# Mutating a helical minibinder against a LacI family regulator

The target was a LacI family DNA-binding transcriptional regulator from Blautia: MKITIKDIAKETGLSTATVSKYLNNIKIQENNRKLIEDAIQRLGYHPNRSAQMLRSKKTRTIGVLISDLGNYFWGPVIGTVSHYFTSRQYTVITCSYNFDKEREKAVIQDIISQNFEGLVMLPFDNQDYYYHLLQEAGIPVVVLDQLPVMRQKYPVDCVLSDNHGGSALLAEHLFQNGHRNIYILNHSKYSYTIETRVQTVLDIYRQHGIKLSQSPSDDAPIIFSETQSVIFQNKQRLQKILESDSPPTAIFFTNYLAAMGGLSAINSVSLNVPDDISLVCFDYDPLFRAMHTSMTCVAQDLTSIGNTACEILLRRICGDYSNFPCTEFVNVQFHSGKSVRNLYAGQKTLHHKTSKPVSTP

The starting binder was a 77-residue minibinder: SEKKEEYEAVLERVGAKLQFVPDRWKRRGLAQQEEYIKLGDDLLDRYEEFYDSDDYSQENIDKLKELEDELDELKNQ

Structure prediction before any mutation:
């Protein structure tokens, strides 16, 4: 049987108001305090979680804020954060802004008003400096997968993958397999992470004496959708790319969403991978291993990203700001698949020119 | 509108590059030099005017693209 404030009041002969004052550390008569303390001991009264939070002024609540709940890619981070903090007697609440900037602002205001003890978040865009408001309210925040544009004015902890190292591995793999003209495809959201992946590919090719003609940041995105008009637009874009005067031999997808849109387009035109076009992706999806031609890619370590974010957040919750702000880059894993054709296979010996000018307009 | 969509797309690219360029300076040991601190502050101040603006005119789109070109030069140095 659960013991309530009413049971204490009945046992002591005191009002529920007097018992409530005691439980909230409001001064009461000494005789009444002793009666209540004795009744609590005899009855085995255990305050509920809500009353415990009122007395401690700590909510014991951690937020995880993401773009939407249907975004399966970030699911392992949610699971990792939930496991880490619930094992430490926190409640973890997952919030979403459903790709709506005004909703993100509203959720952040709610987090502040409810006095959450910490937040792990994937920001809507690269300009989101509202996280300094969280910190001014005493709510530490760790940002995932982004470096906020205002970080020089409003420092914040960040956890990202090794975007440079992962993109270099993929670009080098394409180059070593003979791919000299490649095309980079982005999804609709352009970020510091995507810029780093794009620029790394361009830099690796430049280091090998090749200036790629594409300006990937200016290109229209590739969109994954079941909407027929979008499928048709993706198909037309792919055909235009392949019909150019110097068509690429490989496509670099900057994230899993770009790969999903690109694969849908490739299937719609019945191209064979890797024979007709080679593919690589920054990101891993288990379905890449289930495909007839497995994708060469790099995998983000989402469990390590989640654990690193939690470790940083817990330090801030505990008042340890000795290394603030920190930016952590988590290693990625290269996955060799069958999606990249070796263009040297079956070639006769050729006079290979390695000194092609890359600095000439 | 079509102008608003173009404005927002350019603004996102500029913001991404504003995050990337200081990171490249840090990797090259330049981020603490007064010249780069002042340049970073100036670039950020200019960006904030566009971030807070509701003026999606072609004139402002062109100014954002000029800022993008400046960032593209800096990241290649």
């Amino acid at each position: 049987m659960k013991i309530t404030i009413k049971d204490i009041a009945k046992e002591t002969g005191l009002s529920t108001a007097t018992v409530s004052k005691y439980l909230n550390n409001i001064k009461i008569q000494e005789n009444n305090r002793k009666l209540i303390e004795d009744a609590i001991q005899r009855l085995g009264y255990h305050p509920n979680r809500s009353a415990q939070m009122l007395r401690s002024k700590k909510t014991r609540t951690i937020g995880v804020l993401i773009s939407d709940l249907g975004n399966y890619f970030w699911g392992p981070v949610i699971g990792t954060v939930s496991h880490y903090f619930t094992s430490r007697q926190y409640t973890v609440i997952t919030c979403s802004y459903n790709f709506d900037k005004e909703r993100e602002k509203a959720v952040i205001q709610d987090i502040i008003s409810q006095n959450f003890e910490g937040l792990v978040m994937l920001p809507f865009d690269n300009q989101d400096y509202y996280y300094h408001l969280l910190q001014e309210a005493g709510i530490p925040v760790v940002v995932l997968d982004q470096l906020p544009v205002m970080r020089q004015k409003y420092p914040v902890d960040c956890v990202l993958s090794d975007n440079h190292g992962g993109s270099a591995l993929l670009a080098e793999h394409l180059f070593q397999n003979g791919h000299r003209n490649i095309y980079i495809l982005n999804h609709s959201k352009y970020s510091y992470t995507i810029e780093t992946r794009v620029q790394t590919v361009l830099d690796i090719y430049r280091q090998h004496g090749i200036k790629l003609s594409q300006s990937p940041s200016d290109d229209a995105p590739i969109i994954f959708s079941e909407t027929q008009s979008v499928i048709f637009q993706n198909k037309q874009r792919l055909q235009k790319i392949l019909e150019s005067d110097s068509p690429p031999t490989a496509i670099f997808f900057t994230n899993y969403l770009a790969a999903m849109g690109g694969l849908s387009a490739i299937n719609s035109v019945s191209l064979n991978v890797p024979d007709d076009i080679s593919l690589v992706c920054f990101d891993y999806d288990p379905l890449f291993r289930a495909m007839h031609t497995s994708m060469t890619c790099v995998a983000q370590d989402l469990t390590s990203i989640g654990n690193t974010a939690c470790e940083i957040l817990l330090r801030r919750i505990c008042g340890d700001y000795s290394n603030f702000p920190c930016t952590e880059f988590v290693n990625v894993q290269f996955h060799s698949g069958k999606s990249v054709r070796n263009l040297y296979a079956g070639q006769k010996t050729l006079h290979h020119k390695t000194s092609k000018p890359v600095s000439t307009p | 509108s079509e102008k608003k969509e173009e404005y927002e797309a350019v603004l996102e690219r500029v913001g991404a590059k504003l995050q990337f360029v200081p990171d490249r300076w840090k990797r090259r040991g330049l981020a603490q030099q007064e010249e780069y601190i002042k340049l970073g502050d100036d670039l950020l101040d200019r960006y904030e005017e566009f971030y807070d603006s509701d003026d999606y005119s072609q004139e402002n789109i062109d100014k954002l693209k000029e800022l993008e070109d400046e960032l593209d030069e800096l990241k290649n140095q």

The site combined two neighbouring parts of the target: a largely hydrophobic loop from Leu147 to Met150, followed by Gln152 and Lys153, and a stretch carrying Tyr190, Ser191, Tyr192, Glu195, Gln199 and Asp203. The binder's helix 1 touched both. Helix 2 met the hydrophobic loop and another around Gln127, while helix 3 reached Glu195 and Gln199.

All structures here were computed rather than measured, as was each judgment of whether a mutation raised, lowered or preserved binding.

## 1. Phe20 to Leu

The binder with Phe20 to Leu roughly matched the starting design in predicted binding. On helix 1, the phenyl ring had rested against target Tyr192, Glu195, Thr196 and Gln199. Leucine kept all but Thr196, so a smaller hydrophobic group apparently sufficed. The starting design remained the current lead.

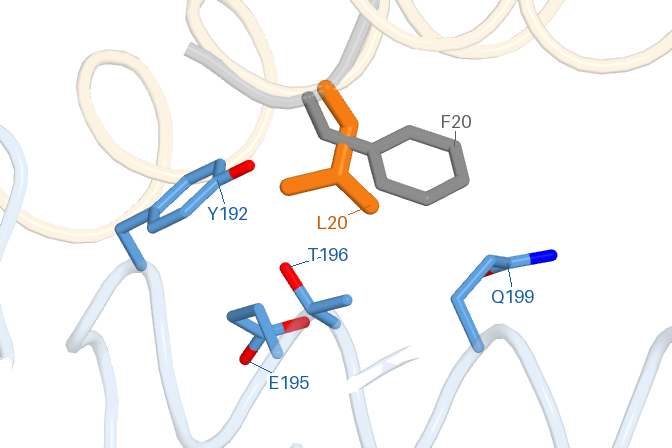
Phe20 to Leu, with the old side chain gray, the new one orange, and target Tyr192, Glu195, Thr196 and Gln199 blue. Throughout, dashed lines are the polar contacts of just the one model drawn; only those that persist from model to model count as bonds in the text.

## 2. Lys75 to Ile

Relative to the current lead, Lys75 to Ile made the predicted interaction far weaker. From helix 3, lysine had formed a salt bridge with target Glu195 and a hydrogen bond to Gln199. Isoleucine can make neither, which may be why the variant could not be placed reliably on the target.

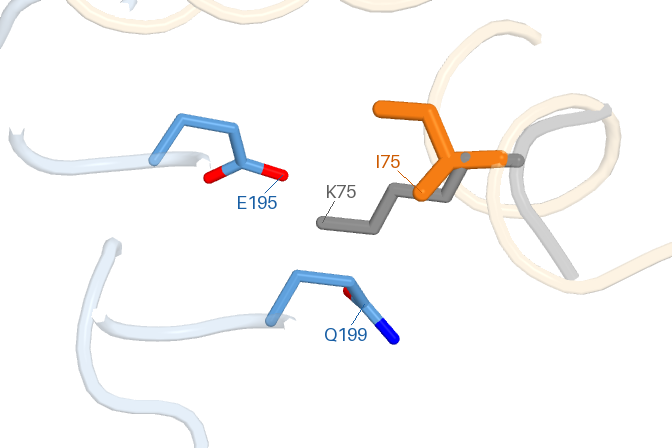
Lys75 to Ile, with target Glu195 and Gln199.

## 3. Pro22 to Gln

What Pro22 to Gln did was boost predicted binding greatly. Proline had made no lasting target contact, whereas glutamine hydrogen-bonded to target Gln152, and binder Asn76 gained a hydrogen bond to target Gln199. Replacing proline also restored a backbone NH within helix 1, possibly steadying it. This became the current lead.

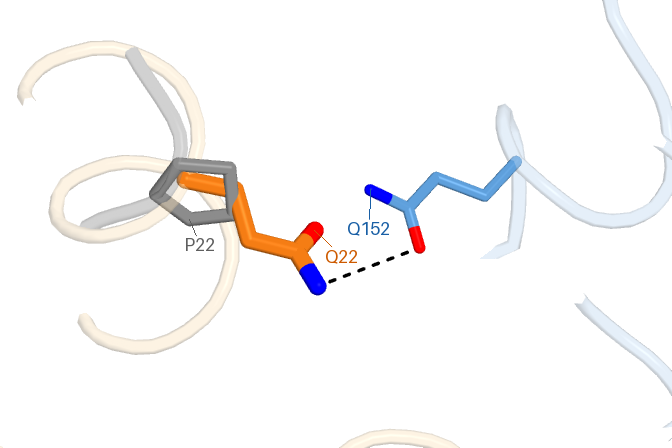
Pro22 to Gln, with target Gln152.

## 4. Gln19 to Ala

Predicted binding after Gln19 to Ala deteriorated sharply. This helix 1 glutamine had lain against target Leu147 and Tyr192, and with alanine no convincing complex emerged. Trimming to a methyl group may have removed packing that this particular sequence relied on. The mutation was set aside.

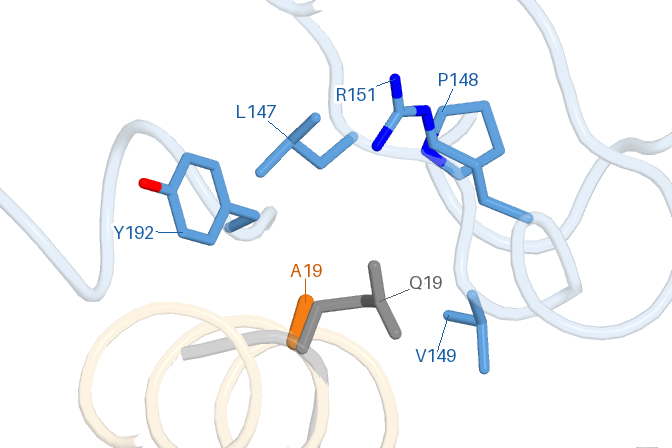
Gln19 to Ala, with target Leu147, Val149 and Tyr192.

## 5. Lys17 to Ser and Glu34 to Asp

The binder with Lys17 to Ser and Glu34 to Asp was predicted to underperform the current lead. Lysine on helix 1 had leaned on target Glu195, which the short serine only grazed, and binder Lys75 and Asn76 lost their hydrogen bonds to target Gln199. Position 34, on helix 2, had no regular partner in either form. That made serine the likelier cause, though it was not tested alone.

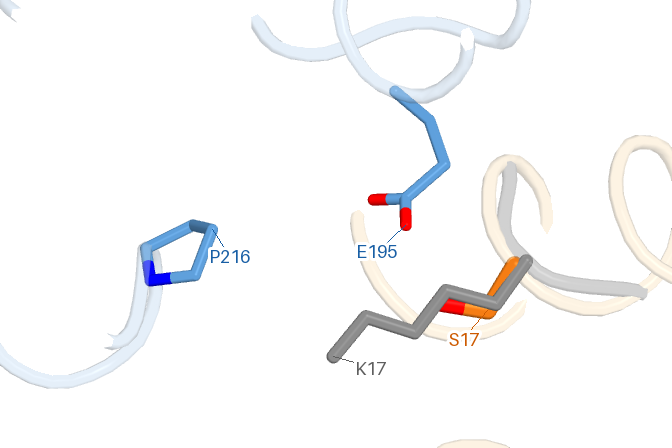
Lys17 to Ser, with target Glu195 and Pro216.

## 6. Asp23 to His and Glu48 to Asp

Together, Asp23 to His and Glu48 to Asp made the modelled interaction far weaker than the current lead's, leaving no dependable binding mode. Asp23 on helix 1 had hydrogen-bonded to target Tyr192, while Glu48 on helix 2 had covered target Met150 and paired with Lys153. Histidine's bulk, aspartate's shorter reach or both could have been responsible.

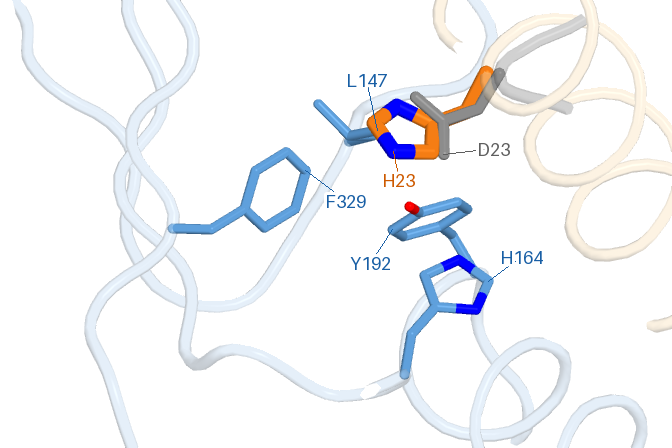
Asp23 to His, with target Leu147, His164, Tyr192 and Phe329.

## 7. Arg27 to Lys

Arg27 to Lys basically left predicted binding as it was. The helix 1 arginine had only brushed target His164 and Tyr192, and lysine held no contact, so there seemed little to lose. Arginine was kept.

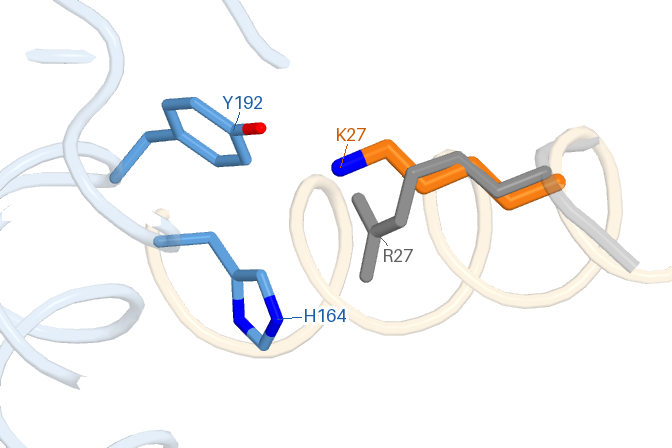
Arg27 to Lys, with target His164 and Tyr192.

## 8. Glu68 to Ser

Computed binding after Glu68 to Ser remained comparable. Neither side chain engaged the target consistently from this helix 3 position. Binder Arg13 picked up a hydrogen bond to the backbone of target Ser217 without evident benefit, and the current lead stayed unchanged.

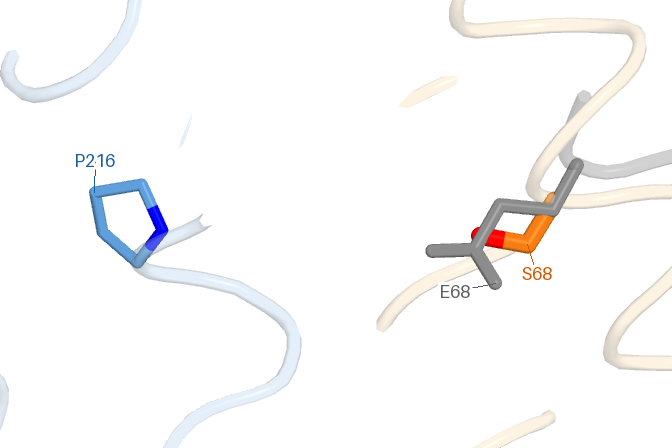
Glu68 to Ser, with target Pro216.

## 9. Glu48 to Tyr

The binder with Glu48 to Tyr fell far short of the current lead in predicted binding, and its placement became uncertain. This step isolated position 48. A bulky, neutral ring cannot replace the salt bridge to target Lys153, and it may also have fitted poorly against Met150.

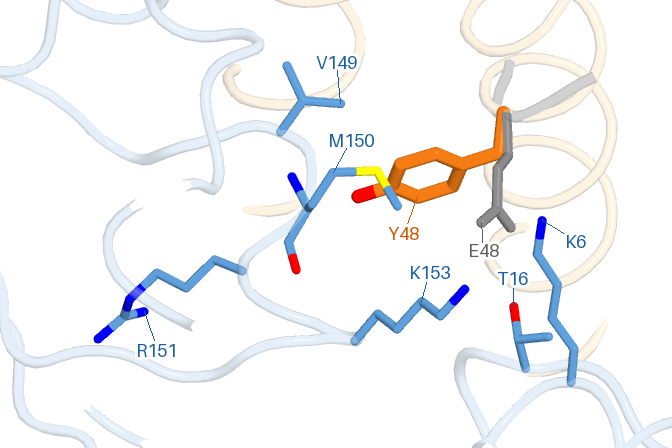
Glu48 to Tyr, with target Val149, Met150, Arg151 and Lys153.

## 10. Glu34 to Trp and Asp45 to Asn

Relative to the current lead, Glu34 to Trp with Asp45 to Asn made the predicted interaction far weaker, with no well-defined complex. Both mutations removed negative charge from helix 2, but neither original residue had a persistent target partner in the current lead. The contacts did not explain this loss.

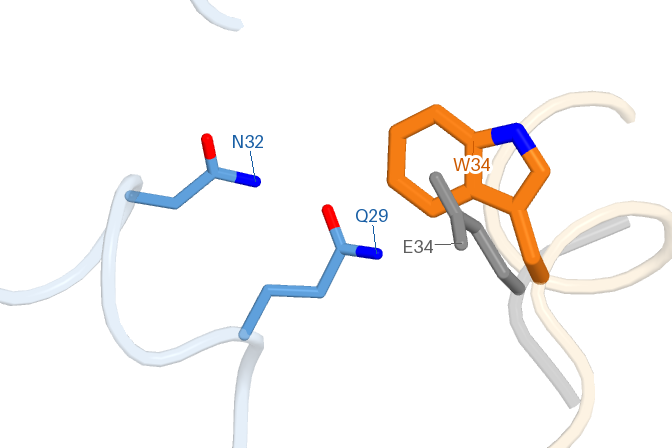
Glu34 to Trp, with target Gln29 and Asn32.

## 11. Glu12 to Gly and Gln19 to Ala

What Glu12 to Gly and Gln19 to Ala did together was boost predicted binding, and both helix 1 mutations entered the current lead. Glycine gave up a salt bridge to target Lys189 and a hydrogen bond to the Tyr190 backbone. Alanine sat against target Val149 and Tyr192, where glutamine had met Leu147 and Tyr192. Binder Lys75 gained packing against target Glu195, while binder Gln22 lost its hydrogen bond to target Gln152.

Alanine alone had fared very badly on the same background in step 4, so its effect depended on position 12. Perhaps releasing the glutamate's contacts let the helix settle around the smaller side chain. Glycine was never tried alone.

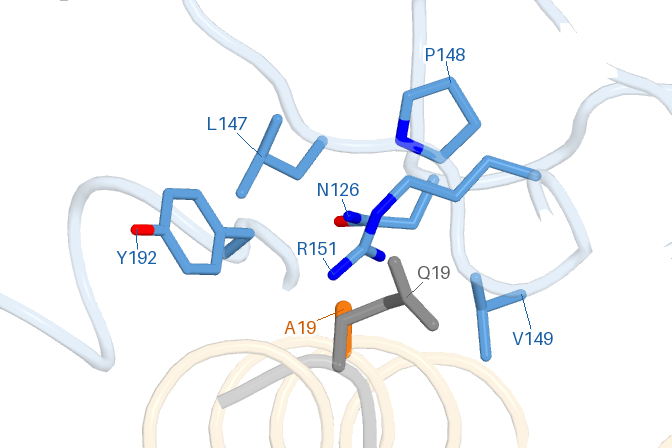
Gln19 to Ala, with target Asn126, Leu147, Val149 and Tyr192.

## 12. Lys17 to Arg and Glu48 to Pro

Modelled binding after Lys17 to Arg and Glu48 to Pro deteriorated severely, and the binder shifted on the target. Arginine gained a salt bridge to target Glu195 but lost lysine's hydrogen bond to Ser217. Proline let go of target Met150 and Lys153, and binder Leu44 and Tyr47 lost packing on the hydrophobic loop. Step 9 and proline's tendency to disrupt helices pointed toward position 48, although arginine could have contributed.

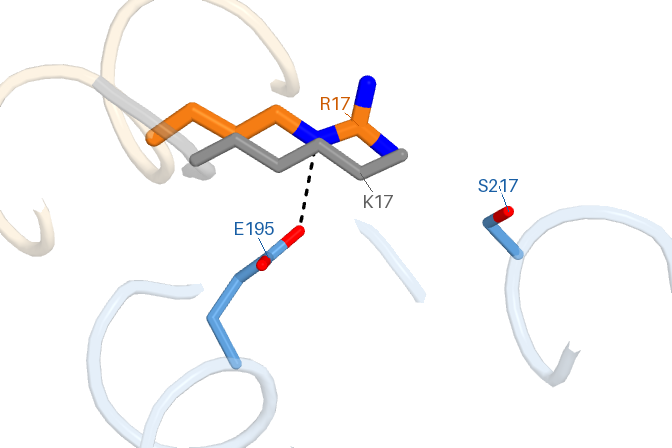
Lys17 to Arg, with target Glu195 and Ser217.

## 13. Glu68 to Ile

The binder with Glu68 to Ile was predicted to roughly match the current lead. Glutamate had only skimmed target Ser217, and isoleucine found no partner. Elsewhere, gains such as a salt bridge from binder Lys17 to target Glu195 came with the loss of binder Asn76's hydrogen bonds. As with serine, the position seemed tolerant, and glutamate stayed.

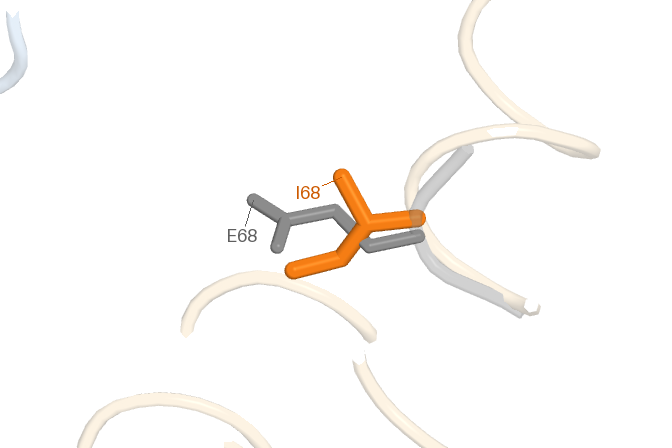
Glu68 to Ile, with no target residue near enough to draw.

## 14. Tyr51 to Lys

Relative to the current lead, Tyr51 to Lys made the predicted interaction stronger. Tyrosine on helix 2 had rested on target Gln127, whereas lysine formed a salt bridge with neighbouring Asp128, suggesting that this loop suited a complementary charge better than a ring. Binder Arg13 also gained a salt bridge to target Asp218. The mutation was carried forward.

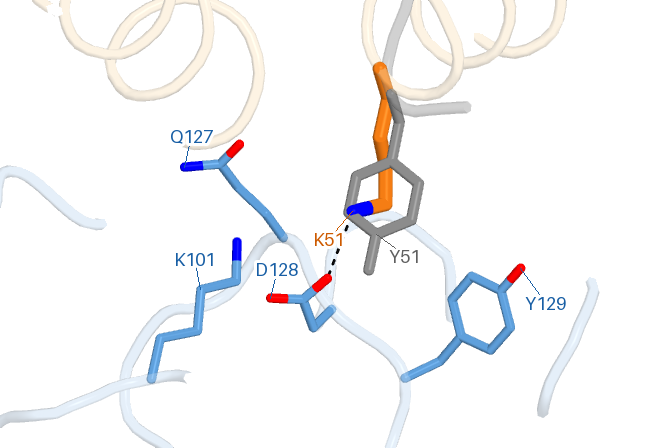
Tyr51 to Lys, with target Gln127, Asp128 and Tyr129.

## 15. Phe20 to Met

The effect of Phe20 to Met was to reduce predicted binding. Methionine kept the ring's contacts with target Glu195, Thr196 and Gln199 and added Tyr192. However, binder Arg13 lost its salt bridge, binder Lys17 lost its hydrogen bond, and binder Arg24 came near the like-charged target Arg206. Since leucine had been tolerated earlier, these wider changes seemed a better explanation than lost aromaticity.

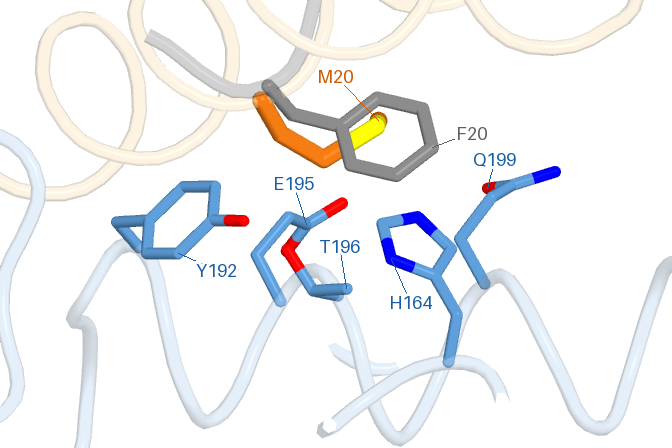
Phe20 to Met, with target Tyr192, Glu195, Thr196 and Gln199.

## 16. Ala16 to Asn

Predicted binding after Ala16 to Asn deteriorated greatly. Alanine on helix 1 had nestled against target Tyr190 and Ser191. Asparagine added hydrogen bonds to the backbone of target Tyr190 and Tyr192, but binder Arg13 lost its hold on target Ser217 and Asp218, and binder Lys17 its hydrogen bond to Ser217. The larger, polar side chain may have nudged the helix away from those partners.

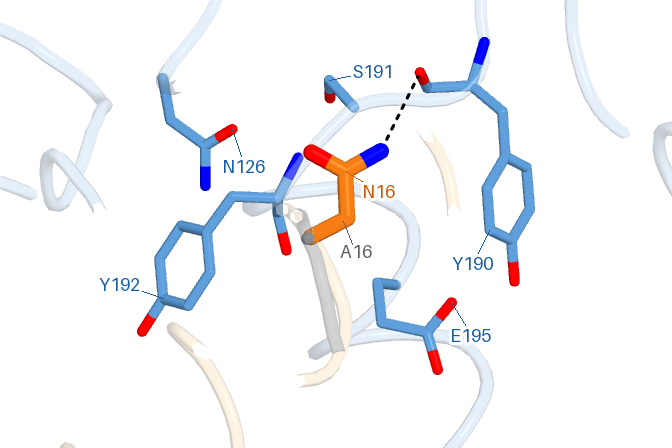
Ala16 to Asn, with target Tyr190, Ser191 and Tyr192.

## What this target wants from a binder

The best design came from step 14 and carried Glu12 to Gly, Gln19 to Ala, Pro22 to Gln and Tyr51 to Lys. It was predicted to bind far better than the start, with a confidently modelled interface.

Its sequence was: SEKKEEYEAVLGRVGAKLAFVQDRWKRRGLAQQEEYIKLGDDLLDRYEEFKDSDDYSQENIDKLKELEDELDELKNQ

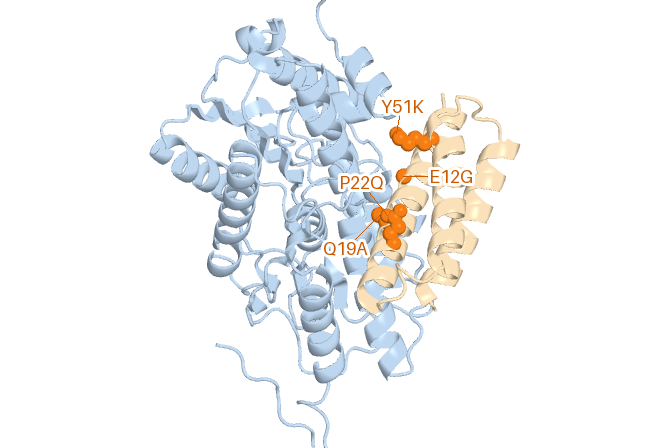
The final complex, with the target pale blue, the binder pale orange and side chains differing from the start as orange spheres.

On binder helix 1, the predictions favored a small residue at 16 against target Tyr190 and Ser191, phenylalanine at 20 (or leucine, in the starting background), and glutamine over proline at 22, near target Gln152. Alanine at 19 was favored only alongside glycine at 12. Binder Lys17 and Asp23 contacted target Glu195 and Tyr192 respectively, but were only mutated in pairs, so the case for keeping them was less firm.

On the other helices, the predictions favored long side chains of complementary charge: binder Glu48 for target Lys153, Lys51 for target Asp128, and Lys75 for target Glu195. Binder Leu44 and Tyr47, never mutated, covered target Val149 and Met150, while positions 27 and 68 tolerated the replacements tried.

The predictions argued against giving up the charges at 48 or 75, against asparagine at 16 or methionine at 20, and against combining tryptophan at 34 with asparagine at 45. An added local contact did not ensure better predicted binding when others were lost along the helix.